# Reading a nanobody's interface with a Clostridium DUF4362 protein

The starting design is a 120-residue nanobody that sits against a helix and a neighbouring strand of its target, a DUF4362 domain-containing protein from Clostridium. Every structure and binding outcome here is a computer prediction, and none has been measured.

Target sequence: MFKFSSKRLYIDSTISSIGVIDNKLPVCDFFDNVLLGNPYSINILVYTIEGEPEFRTFTSDGKQIQYKLDASNTSLGFIKNYSGNKFVKQRKGEQIYYDLYQDNQFITTLLSYRN

Starting design: QVQLVESGGGLVQAGGSLRLSCAASGFTFSLNVMAWYRQAPGKQRELVAAIFSGGRTYYADFVKGRFTISRGNAKNTVYLQMNSLSVEDTAVYYCATVSELEVSFGGLYWGQGTQVTVSS

Folding the sequences together gives this model.
């Protein structure tokens, strides 16, 4: 796990541009804590297929998951925030997906990677 | 339809041990996470330990090393072995469960609880 210097984003896991995660334990820990109702937070670096960095911050307070998608350092240049009270984990072939819902309405995919 | 029935609580002296059991029915036991929570008077309910379908375990920081969670899938029962008990462990202990694949906040199923009282 690489950490950036002062003023830097602390990164728990990185997903490459081809969908390979370097360490899935922090991701598993986050969702386990959501399941158990424990507040928890992680920071994930995701490289787009163009090789550009997206920073995804997930924070759970035991009632809601807050998701900040920071794509400001990509060609799209945006930051978006999402919130939800349910996640669904799905395995589709070799790919793992975590989808966020609010009141059973799909909001967005939090994360996907090759298992 | 989900039923969780705790047993094994009681009065014990500080330094002593208790083994809690939770008999489960109404769901596919081997595919759910099983957990123990506790609630002392005037306190919020808090996680003590959890065991996932694959056997991975999780312990609250303050109970790590003294308690051991285990599961008997053939008996649909989860256990909590509690050693080196102190007065601060006095609480109602609850068995809880949820599917690992689809999780809504507030979606845990709860048992009725079993009282553990530790005397000094």
């Amino acid at each position: 796990m690489f950490k950036f210097s002062s003023k830097r984003l602390y990164i728990d896991s990185t997903i490459s541009s081809i969908g390979v995660i370097d360490n899935k334990l922090p991701v598993c820990d986050f969702f386990d804590n959501v399941l158990l109702g424990n507040p928890y937070s992680i920071n994930i670096l995701v490289y787009t297929i163009e090789g550009e960095p997206e920073f995804r911050t997930f924070t759970s307070d035991g009632k809601q998951i807050q998701y900040k998608l920071d794509a400001s350092n990509t060609s799209l240049g945006f930051i978006k925030n999402y919130s939800g009270n349910k996640f669904v984990k799905q395995r589709k072939g070799e790919q793992i997906y975590y989808d966020l819902y609010q009141d059973n309405q799909f909001i967005t995919t939090l994360l996907s990677y090759r298992n | 339809q989900v039923q969780l029935v705790e047993s094994g609580g009681g009065l014990v002296q500080a330094g002593g041990s208790l083994r809690l059991s939770c008999a489960a029915s109404g769901f596919t036991f081997s595919l759910n996470v099983m957990a123990w929570y506790r609630q002392a008077p005037g306190k919020q309910r808090e996680l003590v330990a959890a065991i996932f379908s694959g056997g991975r375990t999780y312990y609250a920081d303050f109970v790590k090393g003294r308690f051991t969670i285990s599961r008997g899938n053939a008996k649909n029962t989860v256990y909590l072995q509690m050693n080196s008990l102190s007065v601060e462990d006095t609480a109602v202990y609850y068995c809880a469960t949820v599917s690992e694949l689809e999780v809504s906040f507030g979606g845990l199923y709860w048992g009725q609880g079993t009282q553990v009282t530790v005397s000094s």

Residues are numbered sequentially along each chain, without an antibody numbering scheme. On the target helix, L35 is met by the binder's V33, F52, V98, E100 and V103, and L36 by the binder's L47, A50, F52 and Y58. Binder Y37 hydrogen-bonds to the backbone of target L36, while binder R56 forms a salt bridge with target D32.

Along the strand, CDR3 residues L101, V103 and F105 make backbone-to-backbone hydrogen bonds with target K89, F87 and N85, respectively. Each candidate is made from the best design so far and compared with it.

## The CDR3 loop

As a result of F105->A, predicted affinity decreases. The phenylalanine ring lies in a pocket formed by target V34, G62, K63, Q64, I65 and N85. The alanine variant cannot be placed reliably, but a lone methyl group would plausibly leave much of that pocket empty.

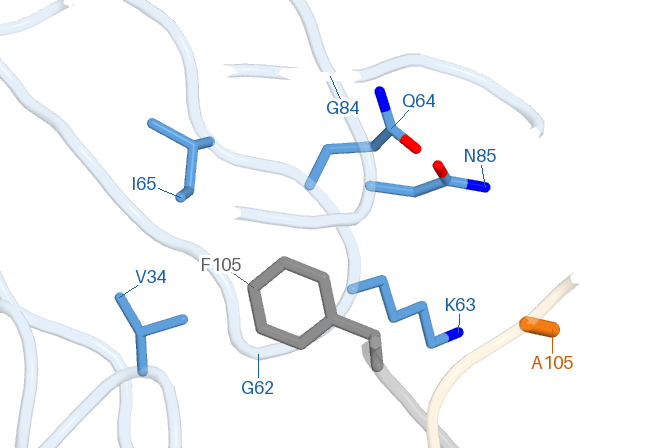
F105->A, overlaid on the earlier pose near target V34, G62 to I65 and N85, with the old side chain gray, the new one orange and target residues blue. The close-ups each come from a single predicted structure, whose polar contacts are dashed; the text goes by what most predictions agree on, which may be fewer bonds.

With L108->I, the binder likely ranks below the starting design. This CDR3 leucine only grazes target L35, and the variant's pose is uncertain. Isoleucine branches closer to the backbone and might disturb the loop, but so light a contact does not explain the loss.

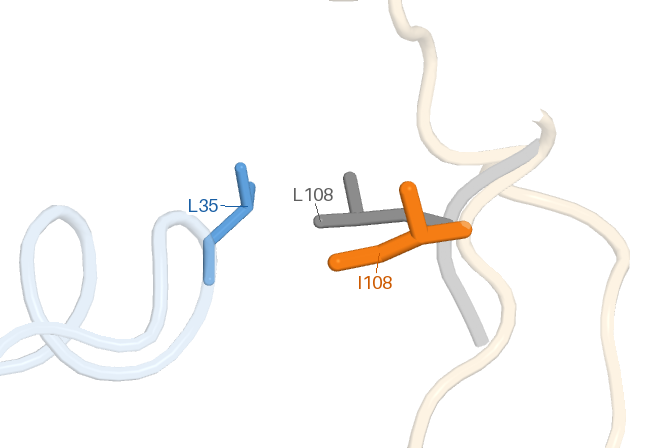
L108->I, overlaid on the earlier pose beside target L35.

For predicted binding, F105->S is detrimental. A small polar side chain replaces the ring that lay against target V34 and I65, and no dependable pose emerges. Like alanine, serine probably offers the pocket too little nonpolar surface.

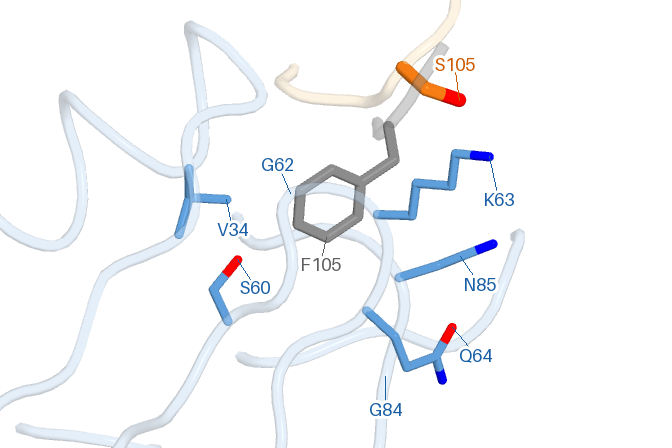
F105->S among target V34, S60, G62 to Q64 and N85.

The candidate carrying Y58->T in CDR2 and S104->W in CDR3 is expected to keep about the same affinity. Threonine retains only a trace of the tyrosine's contact with target L36. Where serine brushed target N85 and K86, tryptophan rests against the target's K86, D103 and N104. A loss and a gain may cancel, or neither may matter much, and the pair is not kept.

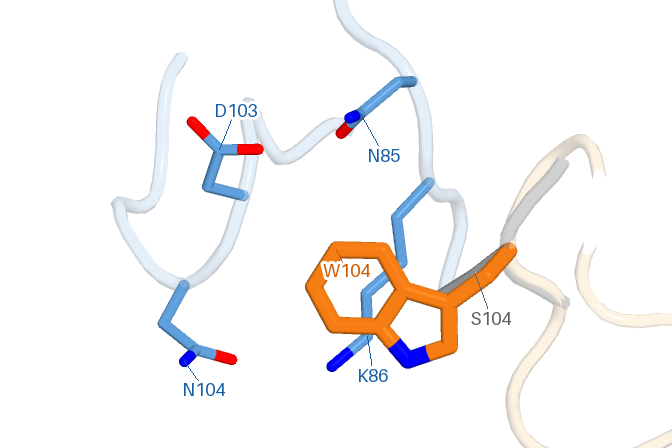
S104->W with target N85, K86, D103 and N104.

The next substitution is E102->L, and the result is a looser predicted binder. The CDR3 glutamate lies against target K86 and V88 and forms a salt bridge with the lysine. Leucine cannot pair with that charge, which may account for the loss in this design, although its own contacts are unresolved.

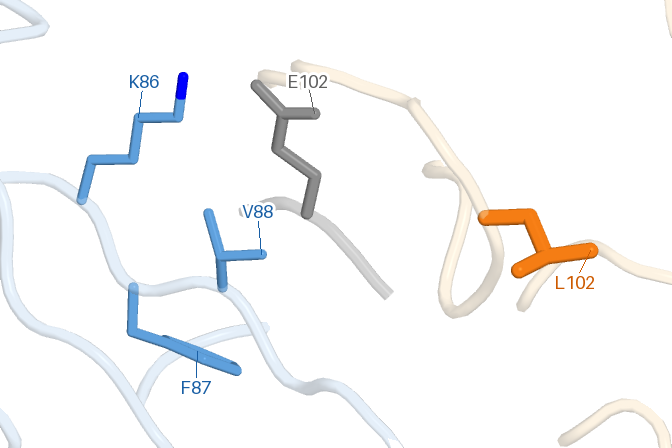
E102->L, overlaid on the earlier pose by target K86, F87 and V88.

## CDR2, the helix and the adjoining pocket

With Y58->R and S104->I together, modelled affinity increases. Position 58 trades its contact with target L36 for salt bridges to target D29 and D32, a natural match for the acidic end of the helix. Isoleucine turns serine's glancing contact with target N85 and K86 into fuller packing. Either could supply the gain, and both enter the best design so far.

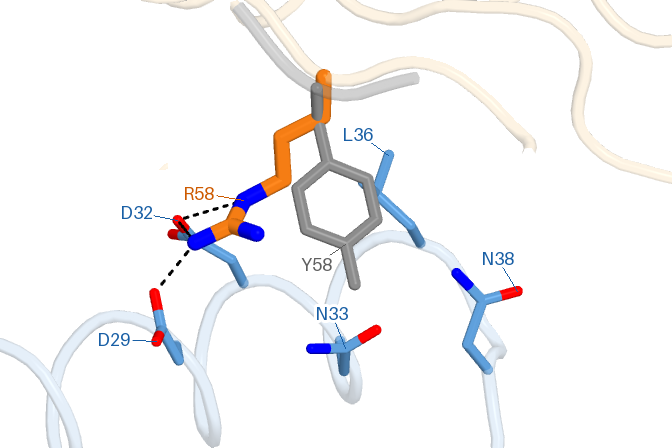
Y58->R with target D29, D32, N33, L36 and N38.

After A50->I, the binder likely ranks far below the best design so far. This CDR2 alanine sits directly against target L36, which binder L47 also touches. The variant has no trustworthy pose, and a reasonable inference is that the space is too tight for isoleucine.

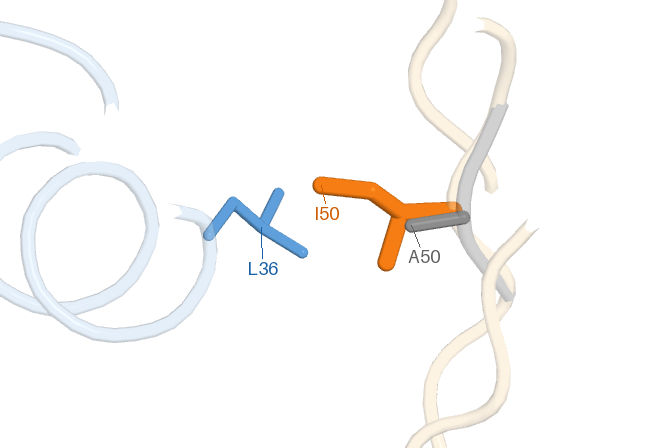
A50->I, overlaid on the earlier pose beside target L36.

As far as predicted binding goes, combining F52->Y with L101->P is highly detrimental. In the best design so far, binder F52 leans on target D32, while binder L101 both touches target K89 and hydrogen-bonds to its backbone. Proline lacks an amide hydrogen and could disrupt strand pairing, and tyrosine adds a hydroxyl that needs room. With no reliable pose, the two effects cannot be separated.

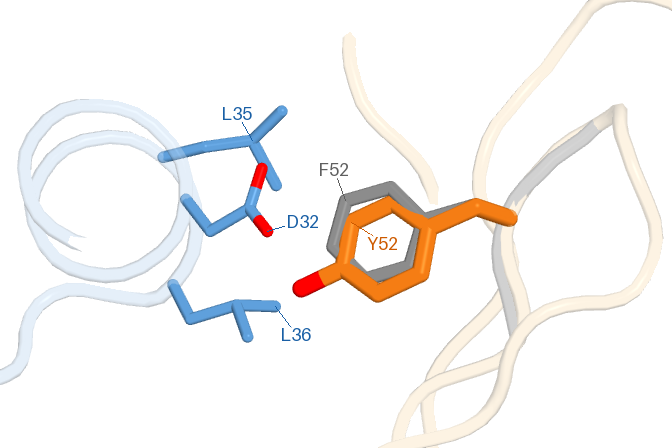
F52->Y, overlaid on the earlier pose near target D32, L35 and L36.

The F105->Y variant is predicted to roughly match the best design so far. Tyrosine preserves the backbone bond to target N85 and most pocket contacts, gaining a hydrogen bond to target S60 but losing contact with target I65. The exchange appears to be even, so phenylalanine stays.

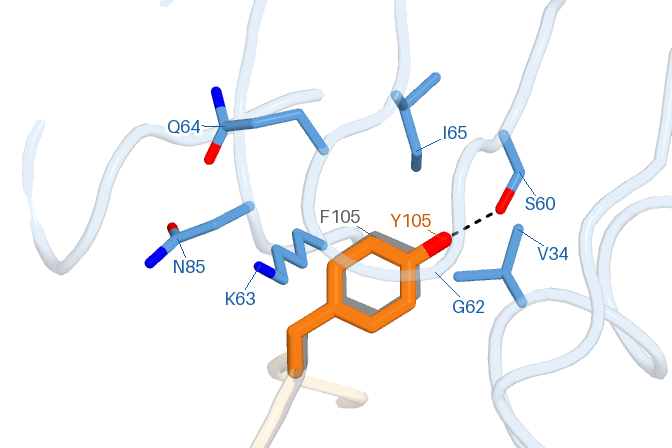
F105->Y among target V34, S60, G62 to I65 and N85.

Next comes F52->N, which gives a much looser binder in the prediction. The CDR2 ring that covered target D32 gives way to a short polar amide, and the complex can no longer be modelled with confidence. The ring's broad surface probably helps seat CDR2 on the helix.

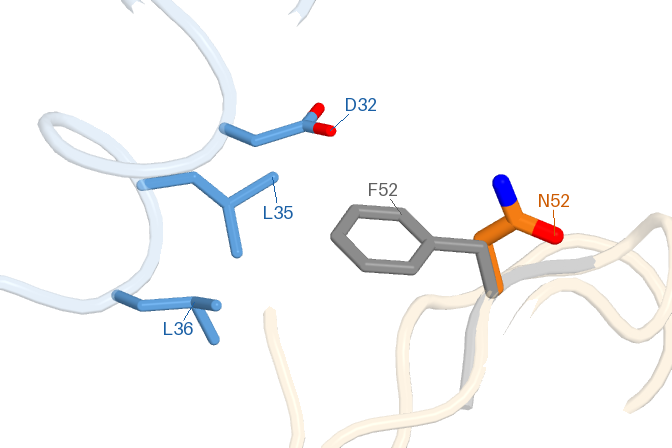
F52->N, overlaid on the earlier pose near target D32, L35 and L36.

When F52->H is paired with V98->W, computed affinity falls sharply. The original residues touch target D32 and L35, respectively, and neither replacement can be located reliably. Histidine is smaller and more polar than phenylalanine, while tryptophan could crowd the helix, so either or both may be responsible.

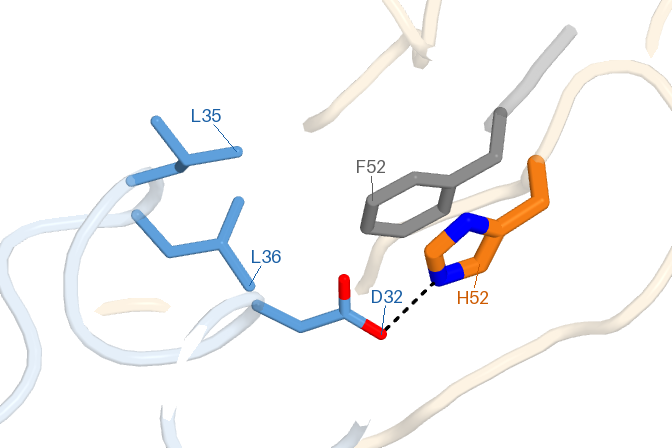
F52->H with target D32, L35 and L36.

## Around target L35, D29 and K89

With V98->Q, the binder likely ranks far above the best design so far, and the substitution is carried forward. The CDR3 valine rests against target L35, whereas glutamine only skims it in this candidate, so the contacts do not explain the large gain. One possibility is that a flexible, neutral amide suits a position near the helix's polar backbone groups.

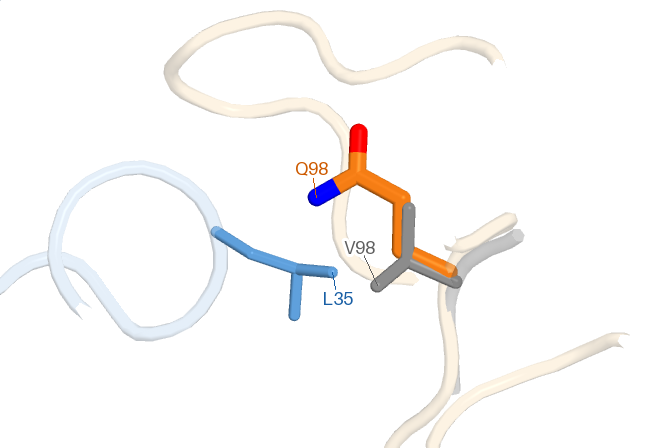
V98->Q beside target L35.

In terms of predicted binding, L101->I is neutral and is not kept. Isoleucine maintains the backbone hydrogen bond with target K89 but loses leucine's packing against that residue. This suggests that the nonpolar contact contributes little.

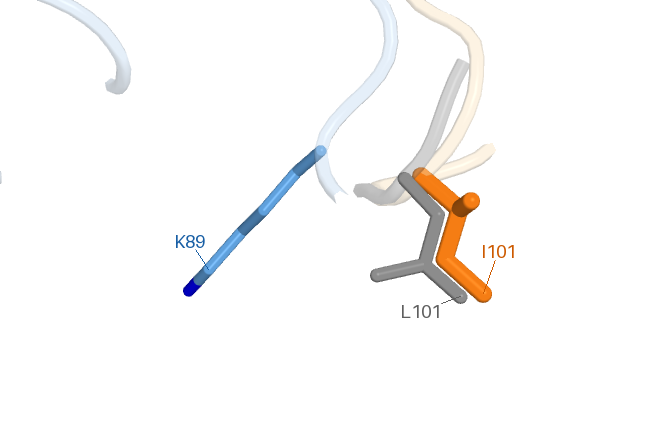
L101->I beside target K89.

The R58->E variant is expected to lose a great deal of affinity. In the best design so far, this CDR2 arginine forms a salt bridge with target D29. The variant's placement is uncertain, but glutamate would bring a negative charge toward target D29 and D32, making repulsion a likely cause.

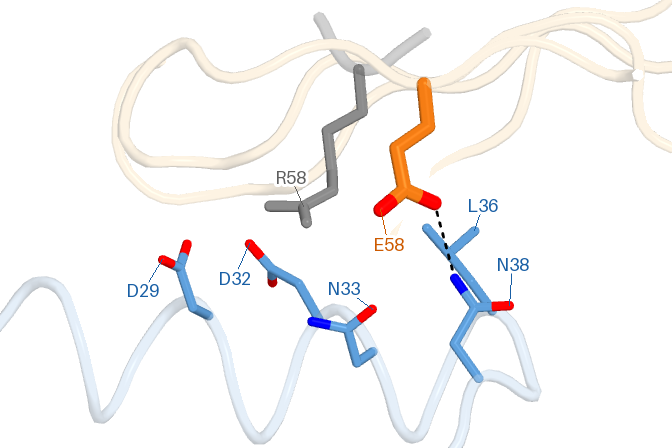
R58->E with target D29, D32, N33, L36 and N38.

The next candidate combines Q98->E with S99->M and is modelled as a far looser binder. Both original CDR3 residues touch target L35 only lightly, and the new contacts cannot be established. Glutamate replaces a hydrogen-bond donor with a charge that may be costly to bury, while methionine adds bulk. Neither can be blamed alone.

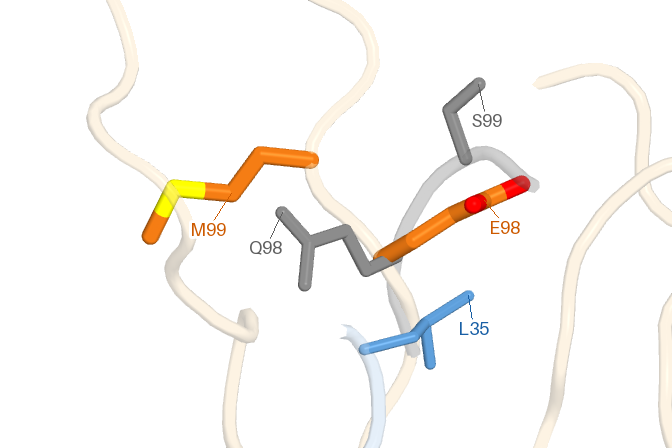
Q98->E and S99->M, overlaid on the earlier pose beside target L35.

## Along the target strand

As a result of L101->E, predicted affinity rises, giving a new best design so far. The backbone bond to target K89 persists, while leucine's packing against it disappears. A negative charge near that lysine may be favorable, but no salt bridge is seen, so this remains an inference.

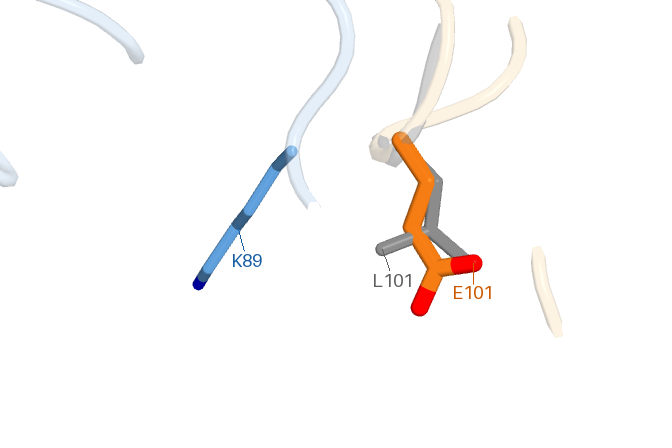
L101->E beside target K89.

Carrying V33->I and E101->Q, the binder likely falls below the best design so far. In CDR1, isoleucine keeps valine's contact with target L35 and also reaches L36. Glutamine retains the backbone bond to target K89 but removes the charge. Crowding at the helix or weaker electrostatic attraction could be responsible, and an added contact evidently does not guarantee a gain.

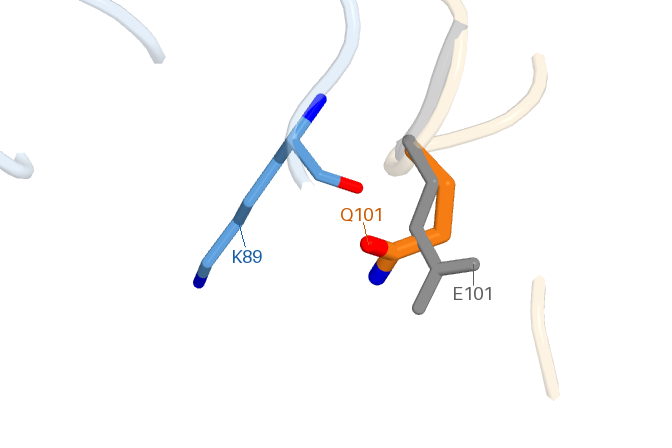
E101->Q beside target K89.

For modelled binding, F105->V is beneficial, and it is kept. Valine touches the same target residues as phenylalanine (V34, G62 to I65 and N85) and preserves the backbone bond to N85. Elsewhere, binder Q98 now settles against target L35 and binder L108 against target L36, while binder V103 loses a contact with target V34. Valine may fill the pocket better than alanine or serine can, yet be compact enough to let CDR3 shift against the helix.

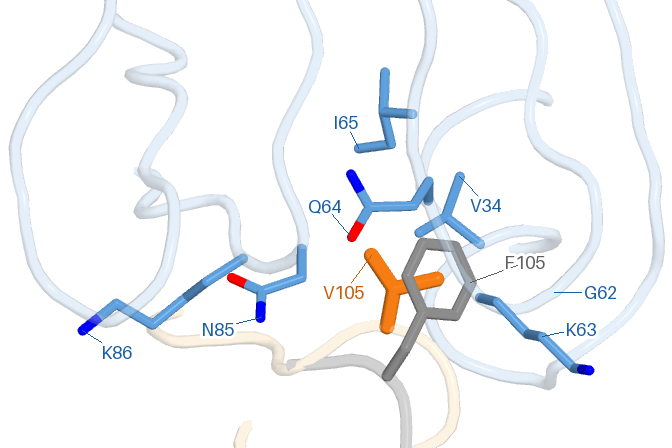
F105->V among target V34, G62 to I65, N85 and K86.

The E102->V variant is expected to hold about the same affinity and is not adopted. Both side chains rest against target V88. By this stage binder E102 shows no salt bridge to target K86, which may be why valine is tolerated where leucine earlier was not, though their different shapes could also matter.

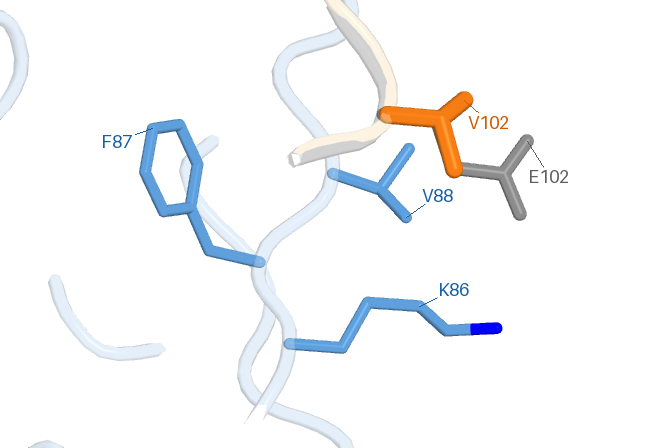
E102->V with target K86, F87 and V88.

## The assembled interface

The best design overall carries Y58->R, V98->Q, L101->E, S104->I and F105->V. It ranks far above the start in predicted binding, and its interface is modelled with confidence.

Final design: QVQLVESGGGLVQAGGSLRLSCAASGFTFSLNVMAWYRQAPGKQRELVAAIFSGGRTRYADFVKGRFTISRGNAKNTVYLQMNSLSVEDTAVYYCATQSEEEVIVGGLYWGQGTQVTVSS

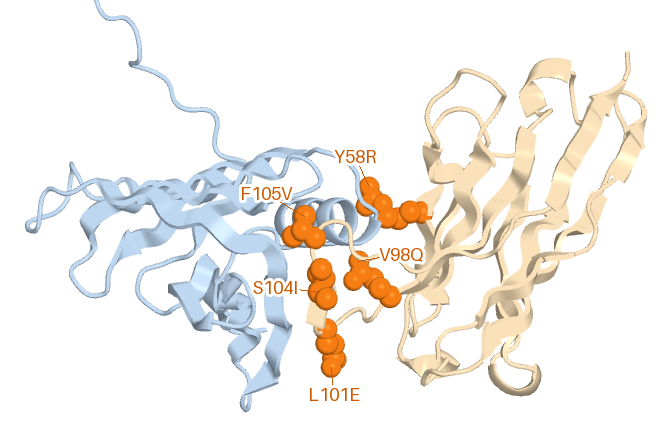
The whole final complex, with the target pale blue, the binder pale orange and side chains that differ from the start as orange spheres.

At the helix, the predictions favor a close nonpolar fit around target L35 and L36, supplied by binder V33, L47, A50, V103 and L108. Binder Y37 and Q98 add hydrogen bonds to the backbones of target L36 and L35 in the final model, and glutamine at 98 is the one single substitution that brings a large predicted gain. The acidic target residues D29 and D32 are best met by positive charge, here binder R56 and R58, with the ring of F52 alongside.

Along the strand, the predictions favor keeping the backbone pairing of binder positions 101, 103 and 105. Glutamate does best among the residues tried at 101, and compact, nonpolar valine does best at 105. Position 102 accepts glutamate or valine in the final setting. Isoleucine at 104 lies against target K86, although its contribution is never isolated.

The changes to avoid, on these predictions, are added bulk at binder position 50, a small polar residue at 52, negative charge at 58, alanine or serine at 105, and, at least in the starting design, leucine at 102 or isoleucine at 108. Proline at 101 and tryptophan or glutamate at 98 also deserve caution, though each fares badly only in the company of a second substitution and is never tried alone.